# Fitting a nanobody to an Acetobacterium acetyltransferase

This site on a GNAT family N-acetyltransferase from Acetobacterium mixes greasy isoleucines with charged side chains and polar loops. A binder must cover nonpolar surface while compensating any polar groups it strips of water. All structures and binding changes here come from computation, not measurement.

Target sequence: MGDIMETIHEGKNKFYIGADEDDPIAQVNFSLENENKIVIEHVYVSRELREQGIGKILVEKMVDYAREEHKKITSRCSYADEILTKNKEYADIYEQQ

Starting nanobody and first lead: QVQLVESGGGLVQAGDSLRLSCAASGLTSGIFAMGWFRQAPGREREFVASILWNGPGSYGTDSVKGRFAISRDNAKNTMYLQMNSLKPEDTAVYYCAALDVDSRSKRYDYWGQGTQVTVSS

Modelled complex:
């Protein structure tokens, strides 16, 4: 069994968990501000699965993706901002607006 | 025919430790997360701890976080809950649950039958 990050599905401008891209149990939506910067737009976790680390792993998936793509990351999502701001490991790629 | 089998419950005294195990079998796809829930008589089931595949654990309350540790052996599809410094309020039926990577239910998909933990003062 490989890295859990590889079990998260890639969709159109998102990463998601669950069988259906259009009705996921959790997802992180993003956009490209430019060729070098990713914007996290929204993190959704199904109500019954909240507070169990799933949203955080999706934000961490976005960080992994940004590093693989050699891009910086910013956020329009307060949940993601909180995680990215409080963890100094992301200071190298996180650009606060 | 996914099966989750808990073991390790029992009757202990306050201050003792127990280690719960949950073995998963019959999986047709990968497991994204496994978790422990507990239910005391007359109370709603509550989240205790969960662990993502290759991820760190998450815990329900600060008192649980300071005394309980979740771990997972992905090669064996087995999850563990180490419970230290047990208190009478930890008395409950402990349930193991698993979340499929391709879940459609918006909740944990598979549940064990539970194991009783009783902590006497």
């Amino acid at each position: 069994m490989g890295d859990i990050m590889e079990t998260i599905h890639e969709g159109k401008n998102k990463f998601y968990i669950g069988a259906d891209e259009d009705d996921p149990i959790a997802q992180v939506n993003f956009s490209l501000e430019n060729e070098n910067k990713i914007v996290i737009e929204h993190v959704y976790v199904s109500r019954e699965l909240r507070e169990q680390g799933i949203g955080k792993i999706l934000v961490e998936k976005m960080v992994d993706y940004a590093r693989e793509e050699h891009k910086k990351i910013t956020s329009r999502c307060s949940y993601a901002d909180e995680i990215l701001t409080k963890n100094k490991e992301y200071a190298d790629i996180y650009e606060q607006q | 025919q996914v099966q989750l089998v808990e073991s390790g419950g029992g009757l202990v005294q306050a201050g003792d430790s127990l280690r719960l195990s949950c073995a998963a079998s019959g999986l047709t796809s990968g497991i994204f997360a496994m978790g422990w829930f507990r239910q005391a008589p007359g109370r709603e089931r509550e989240f205790v701890a969960s662990i993502l595949w290759n991820g760190p654990g998450s815990y329900g309350t600060d008192s649980v976080k300071g005394r309980f540790a979740i771990s997972r052996d992905n090669a064996k599809n087995t999850m563990y809950l180490q419970m230290n410094s047990l208190k009478p309020e930890d008395t409950a039926v402990y349930y193991c649950a698993a979340l499929d990577v391709d879940s459609r239910s918006k909740r944990y998909d598979y549940w064990g039958q539970g194991t009783q933990v009783t902590v006497s003062s």

Numbering runs sequentially along each chain, without an antibody scheme. Every replacement is in the binder, and each mutant is built on the current lead.

## 1. p.Phe32Ser + p.Trp53Phe

CDR1 Phe32 rests against target Ile4, Ile17 and Ile54. CDR2 Trp53 touches target Met1 and Ile4 and hydrogen-bonds to the Gly2 backbone. Our model estimates that the pair greatly diminishes binding. No reliable pose emerges, but serine presumably uncovers the isoleucines, and phenylalanine lacks tryptophan's hydrogen-bond donor.

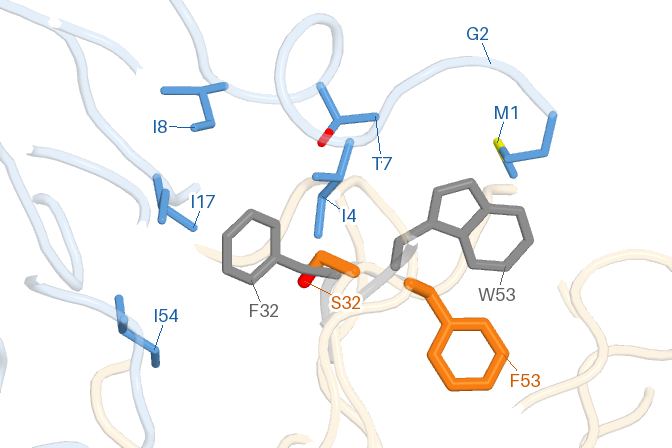
p.Phe32Ser + p.Trp53Phe overlaid near target Ile4, Ile17 and Ile54, with old side chains gray, new ones orange and target residues blue. Throughout, dashed lines are the polar contacts of just the one model drawn; the discussion ignores those that don't recur across predictions.

## 2. p.Arg104Met + p.Lys106Phe

In CDR3, Arg104 touches target Ala19, while Lys106 contacts target Ser46 and forms a salt bridge with Asp23. With these replacements, predicted affinity falls steeply. The mutant cannot be placed reliably; losing two positive charges beside an acidic surface may be responsible.

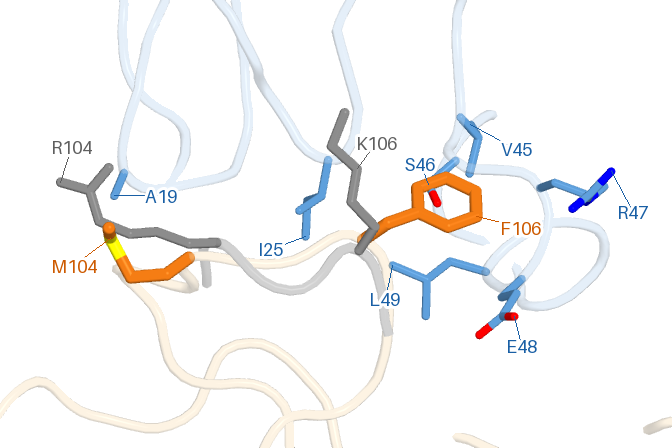
p.Arg104Met + p.Lys106Phe overlaid near target Ala19, Ser46 and Glu48.

## 3. p.Val101Ile + p.Tyr108Asp

CDR3 Val101 touches target Thr7 and pairs backbones with Gly18. Binder Tyr108 leans on target Leu49 and hydrogen-bonds to Gln52. The prediction makes this pair a heavy loser for binding. The pose is uncertain, though trading a ring for a short carboxylate seems the harsher change.

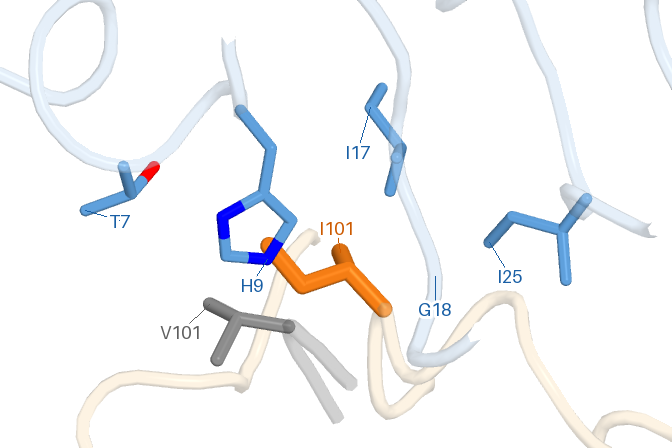
p.Val101Ile overlaid near target Thr7 and Gly18.

## 4. p.Ser50Asp + p.Asp102Phe

CDR2 Ser50 grazes target Gln52, and CDR3 Asp102 hydrogen-bonds to target His9 and touches Ala19. In this mutant, modelled recognition is far poorer than in the current lead. No dependable structure results. Phenylalanine cannot keep the hydrogen bond, and the new aspartate may bury a charge.

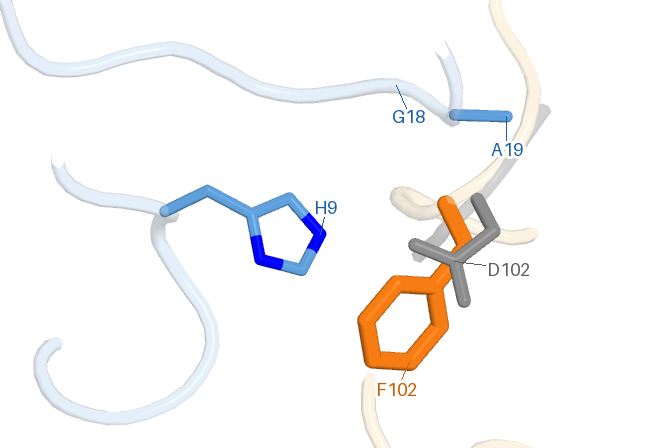
p.Asp102Phe overlaid near target His9 and Ala19.

## 5. p.Asn54Arg + p.Tyr108Trp

CDR2 Asn54 only brushes target Gly2, Asp3 and Ile4; binder Tyr108 meets target Leu49 and Gln52. Our model estimates that the pair boosts binding, making this the current lead.

Arg54 reaches target Met1, and Trp108 keeps the hydrogen bond to target Gln52. Binder Tyr59 settles against target Glu51, Gln52 and Gly53, though some packing elsewhere is lost. Either this rearrangement or the added positive charge could explain the gain.

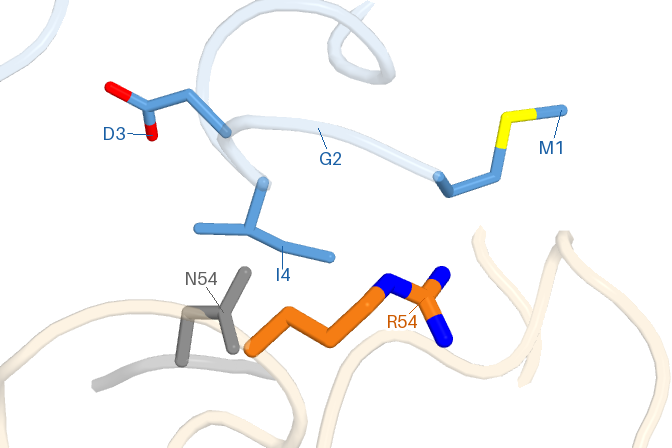
p.Asn54Arg beside target Met1, Gly2, Asp3 and Ile4.

## 6. p.Gly30Asn + p.Phe32Leu

In CDR1, Gly30 has no lasting partner, while Phe32 now touches target Ile4, Ile8, Ile17 and Ile57. With both replacements, predicted affinity climbs, and the mutant becomes the current lead.

Asn30 also lacks a steady partner, Leu32 lies against target Ile8 and Ile17, and binder Ser58 gains a backbone hydrogen bond to target Lys56. A smaller hydrophobe may let neighbouring loops seat better.

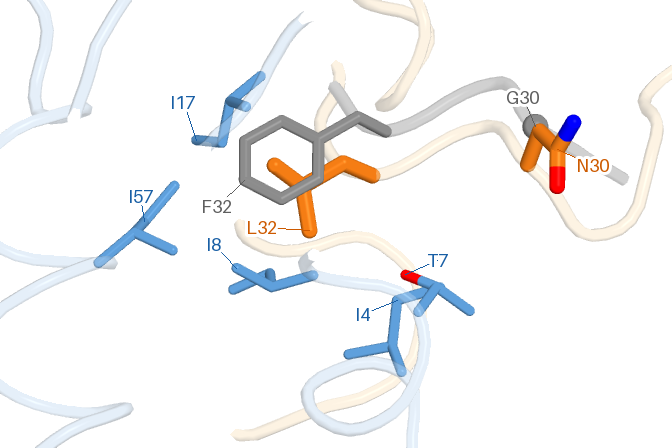
p.Gly30Asn + p.Phe32Leu near target Ile4, Ile8 and Ile17.

## 7. p.Ser58Phe + p.Asp102Tyr

CDR2 Ser58 bonds through its backbone to target Lys56, and binder Asp102 bonds to target His9. We'd call the pair a big predicted loser for binding. Tyr102 keeps its hydrogen bond and adds packing, but Phe58 has no stable contact, and binder Leu32 leaves target Ile8. The bulky rings may unsettle the wider fit.

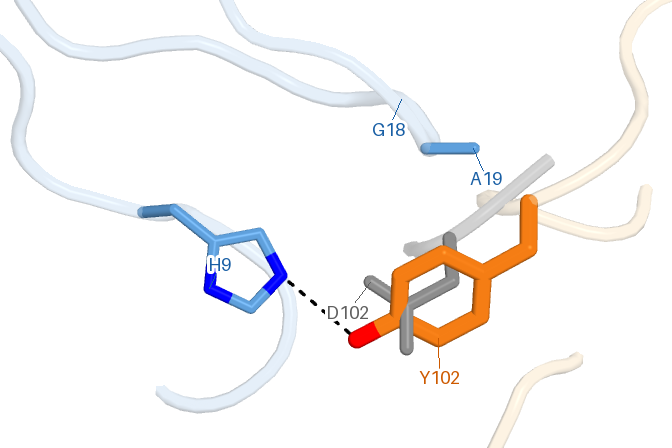
p.Asp102Tyr beside target His9, Gly18 and Ala19.

## 8. p.Leu52Pro + p.Arg54Lys

In CDR2, Leu52 touches target Ile4, Met5 and Ile57, and Arg54 touches target Met1 and Ile4. Modelled recognition improves over the current lead, so both replacements carry forward.

Pro52 retains target Ile4 and Ile57, Lys54 lies against target Asp3, and binder Val101 picks up target His9. Proline may stiffen the loop, while lysine may benefit from the nearby acid.

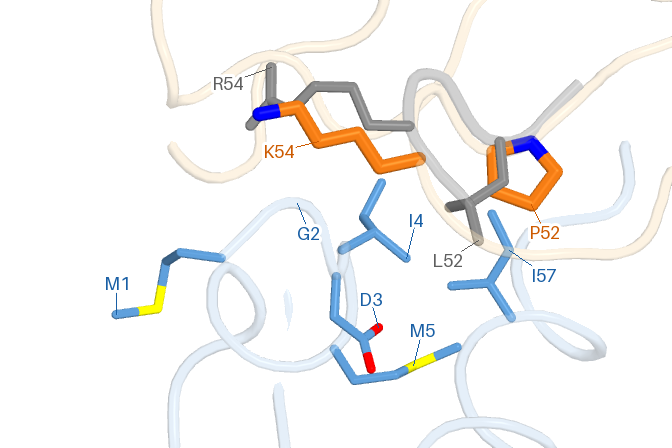
p.Leu52Pro + p.Arg54Lys near target Asp3, Ile4 and Ile57.

## 9. p.Leu32Phe + p.Val101Thr

Binder Leu32 covers target Ile4, Ile8 and Ile17; binder Val101 meets target Thr7, His9 and Ile17. Our model estimates essentially unchanged binding, and the current lead stays. Phe32 reaches target Ile54, Ile57 and Leu58, and Thr101 hydrogen-bonds to the target's Thr7 backbone. Losing binder Tyr59's bond to target Glu51 may offset these gains.

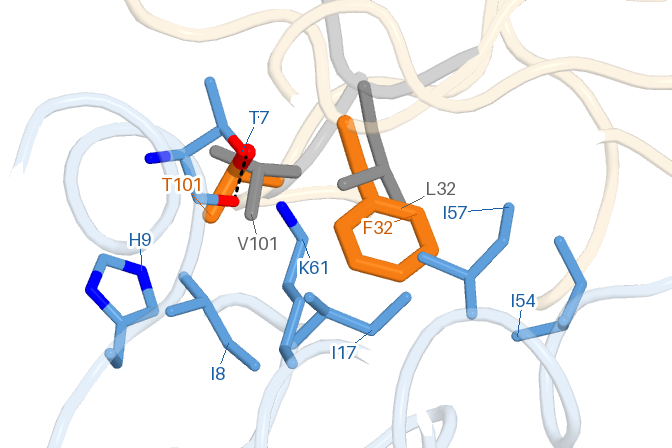
p.Leu32Phe + p.Val101Thr near target Thr7, Ile17 and Ile54.

## 10. p.Leu32Phe + p.Ser50Thr

Binder Leu32 covers the same isoleucines, and binder Ser50 now hydrogen-bonds to the target's Gln52 backbone. With this pair, predicted affinity is about preserved, and neither replacement is kept. Phe32 again reaches further, while Thr50 trades the hydrogen bond for contact with target Gly53. Extra packing apparently balances lost polar bonds.

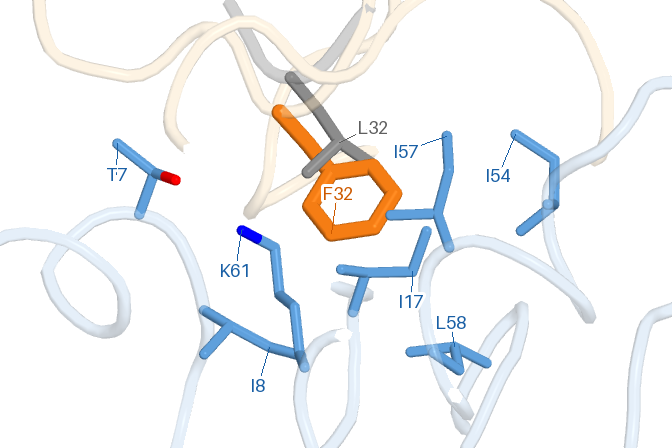
p.Leu32Phe among target Ile8, Ile17, Ile54 and Ile57.

## 11. p.Leu32Lys + p.Leu99Val

Binder Leu32 sits on the isoleucine patch, and CDR3 Leu99 touches target Ile54. The prediction marks this pair as a severe loser for binding. Its geometry is unresolved, but lysine probably brings charge onto greasy surface, and valine may be too short.

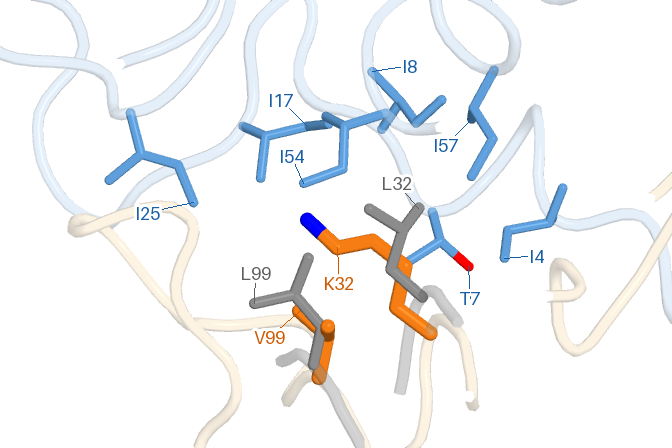
p.Leu32Lys + p.Leu99Val overlaid near target Ile8, Ile17 and Ile54.

## 12. p.Ser103Leu + p.Trp108Phe

In CDR3, Ser103 pairs backbones with target Ala19, and Trp108 hydrogen-bonds to target Gln52. Computed recognition is much poorer than in the current lead, with no trustworthy pose. Phenylalanine cannot donate that bond, and leucine may crowd the backbone pairing.

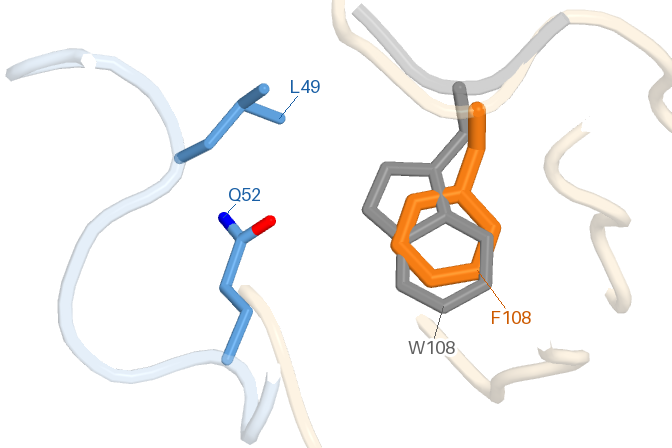
p.Trp108Phe overlaid near target Leu49 and Gln52.

## 13. p.Ser29Leu + p.Lys54Leu

CDR1 Ser29 skims target Thr7, and binder Lys54 meets target Asp3. Our model estimates that the pair sharply diminishes binding. Leu29 reaches target Met1, and Leu54 touches target Gly2, Asp3 and Ile4. This added packing does not explain the loss, though removing a positive charge might.

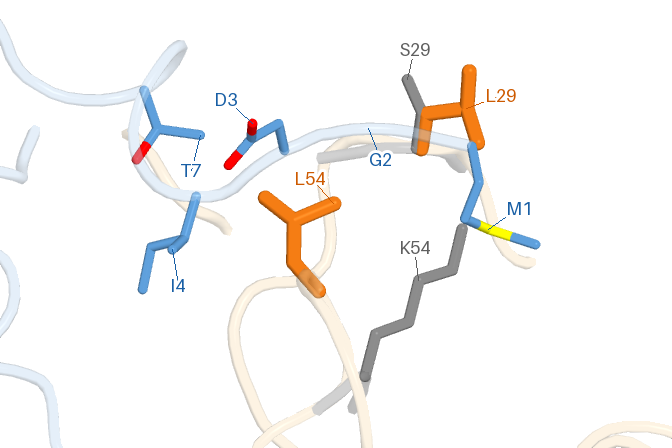
p.Ser29Leu + p.Lys54Leu near target Met1, Asp3 and Thr7, with the earlier binder laid onto the new pose.

## 14. p.Lys54Asn + p.Asp102Tyr

Binder Lys54 and Asp102 engage target Asp3 and His9, respectively. Where both are replaced, predicted affinity drops. Asn54 hardly reaches the target, Tyr102 touches target His9 without a hydrogen bond, and bonds to target Glu51 and Lys56 vanish. The thinner polar network is a plausible cause.

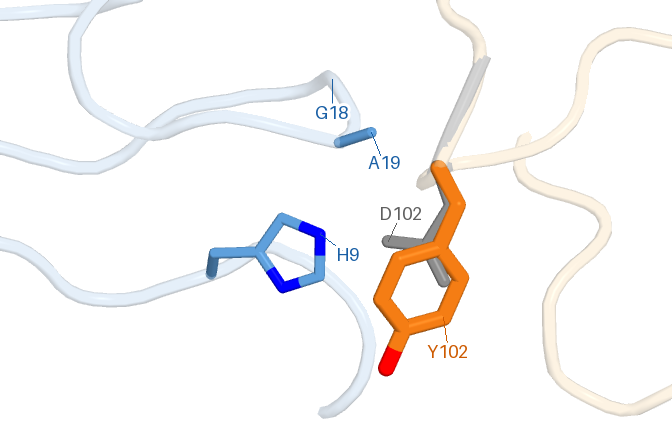
p.Asp102Tyr near target His9, Gly18 and Ala19.

## 15. p.Ser58Thr + p.Asp102Asn

Binder Ser58 and Asp102 hydrogen-bond to target Lys56 and His9, respectively. We'd call the pair neutral for predicted binding, and the current lead stays. Both bonds survive, suggesting that compact, polar side chains suffice and that position 102 need not be charged.

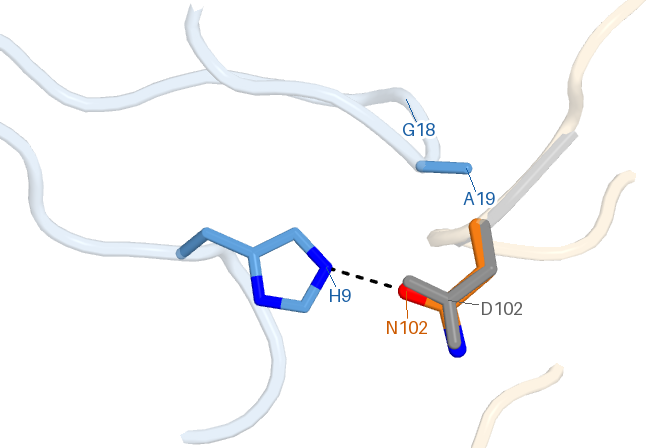
p.Asp102Asn beside target His9, Gly18 and Ala19.

## 16. p.Leu99Lys + p.Trp108Asn

Binder Leu99 rests on target Ile54, and binder Trp108 bonds to target Gln52. Modelled recognition falls far below that of the current lead, and no convincing pose is found. Lysine probably suits the isoleucine poorly, while asparagine lacks tryptophan's reach.

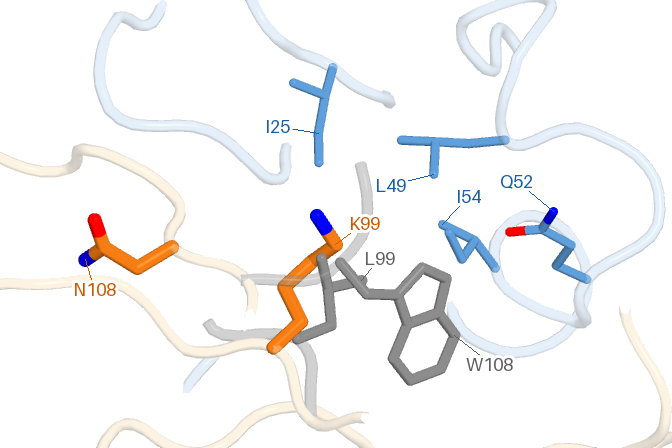
p.Leu99Lys + p.Trp108Asn overlaid near target Gln52 and Ile54.

## 17. p.Asn30Lys + p.Pro52Thr

Binder Asn30 grazes target Thr7, and binder Pro52 spans target Ile4 and Ile57. Our model estimates that the pair diminishes binding. Lys30 finds no stable partner, and Thr52 keeps only target Ile57. Binder Lys54 gains a salt bridge to target Asp64, but binder Tyr59 loses target Glu51, suggesting an unfavorable shift of CDR2.

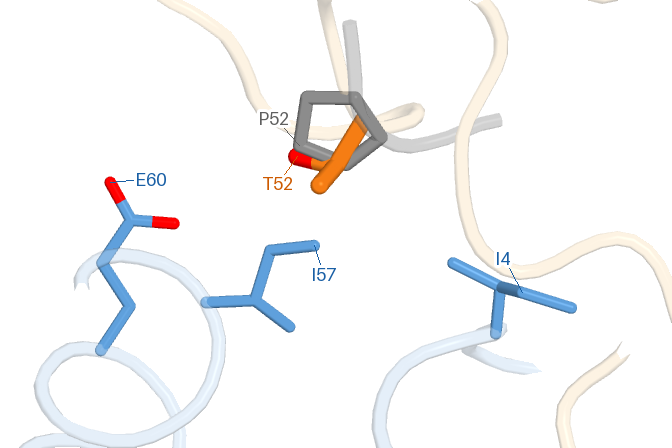
p.Pro52Thr near target Ile4, Ile57 and Glu60.

## What this target wants

The best design is mutant 8, carrying p.Gly30Asn + p.Phe32Leu + p.Leu52Pro + p.Asn54Lys + p.Tyr108Trp. It is predicted to bind far better than the start, with a confidently modelled interface.

Final sequence: QVQLVESGGGLVQAGDSLRLSCAASGLTSNILAMGWFRQAPGREREFVASIPWKGPGSYGTDSVKGRFAISRDNAKNTMYLQMNSLKPEDTAVYYCAALDVDSRSKRWDYWGQGTQVTVSS

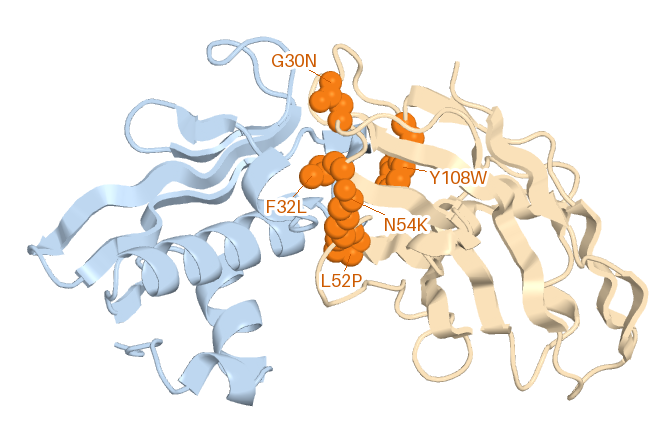
The final complex, with the target pale blue, the binder pale orange and side chains that differ from the start as orange spheres.

Replacements come in pairs, so preferences at single positions are inferences. Against the target's isoleucines, the predictions favor nonpolar binder residues: leucine or phenylalanine at 32, proline at 52 and leucine at 99. Around that core, they favor a positive side chain at 54 near target Asp3, aspartate or asparagine at 102 for target His9, and an aromatic hydrogen-bond donor at 108 for target Gln52. They also favor keeping binder Tyr59, serine or threonine at 50 and 58, and the backbone pairing of 101 and 103 with target Gly18 and Ala19.

The predictions disfavor polar residues at 32 or 99, large rings at 58 or 102, and hydrophobic substitutes for the basic residues at 54, 104 and 106. Added contact alone does not reliably improve predicted binding.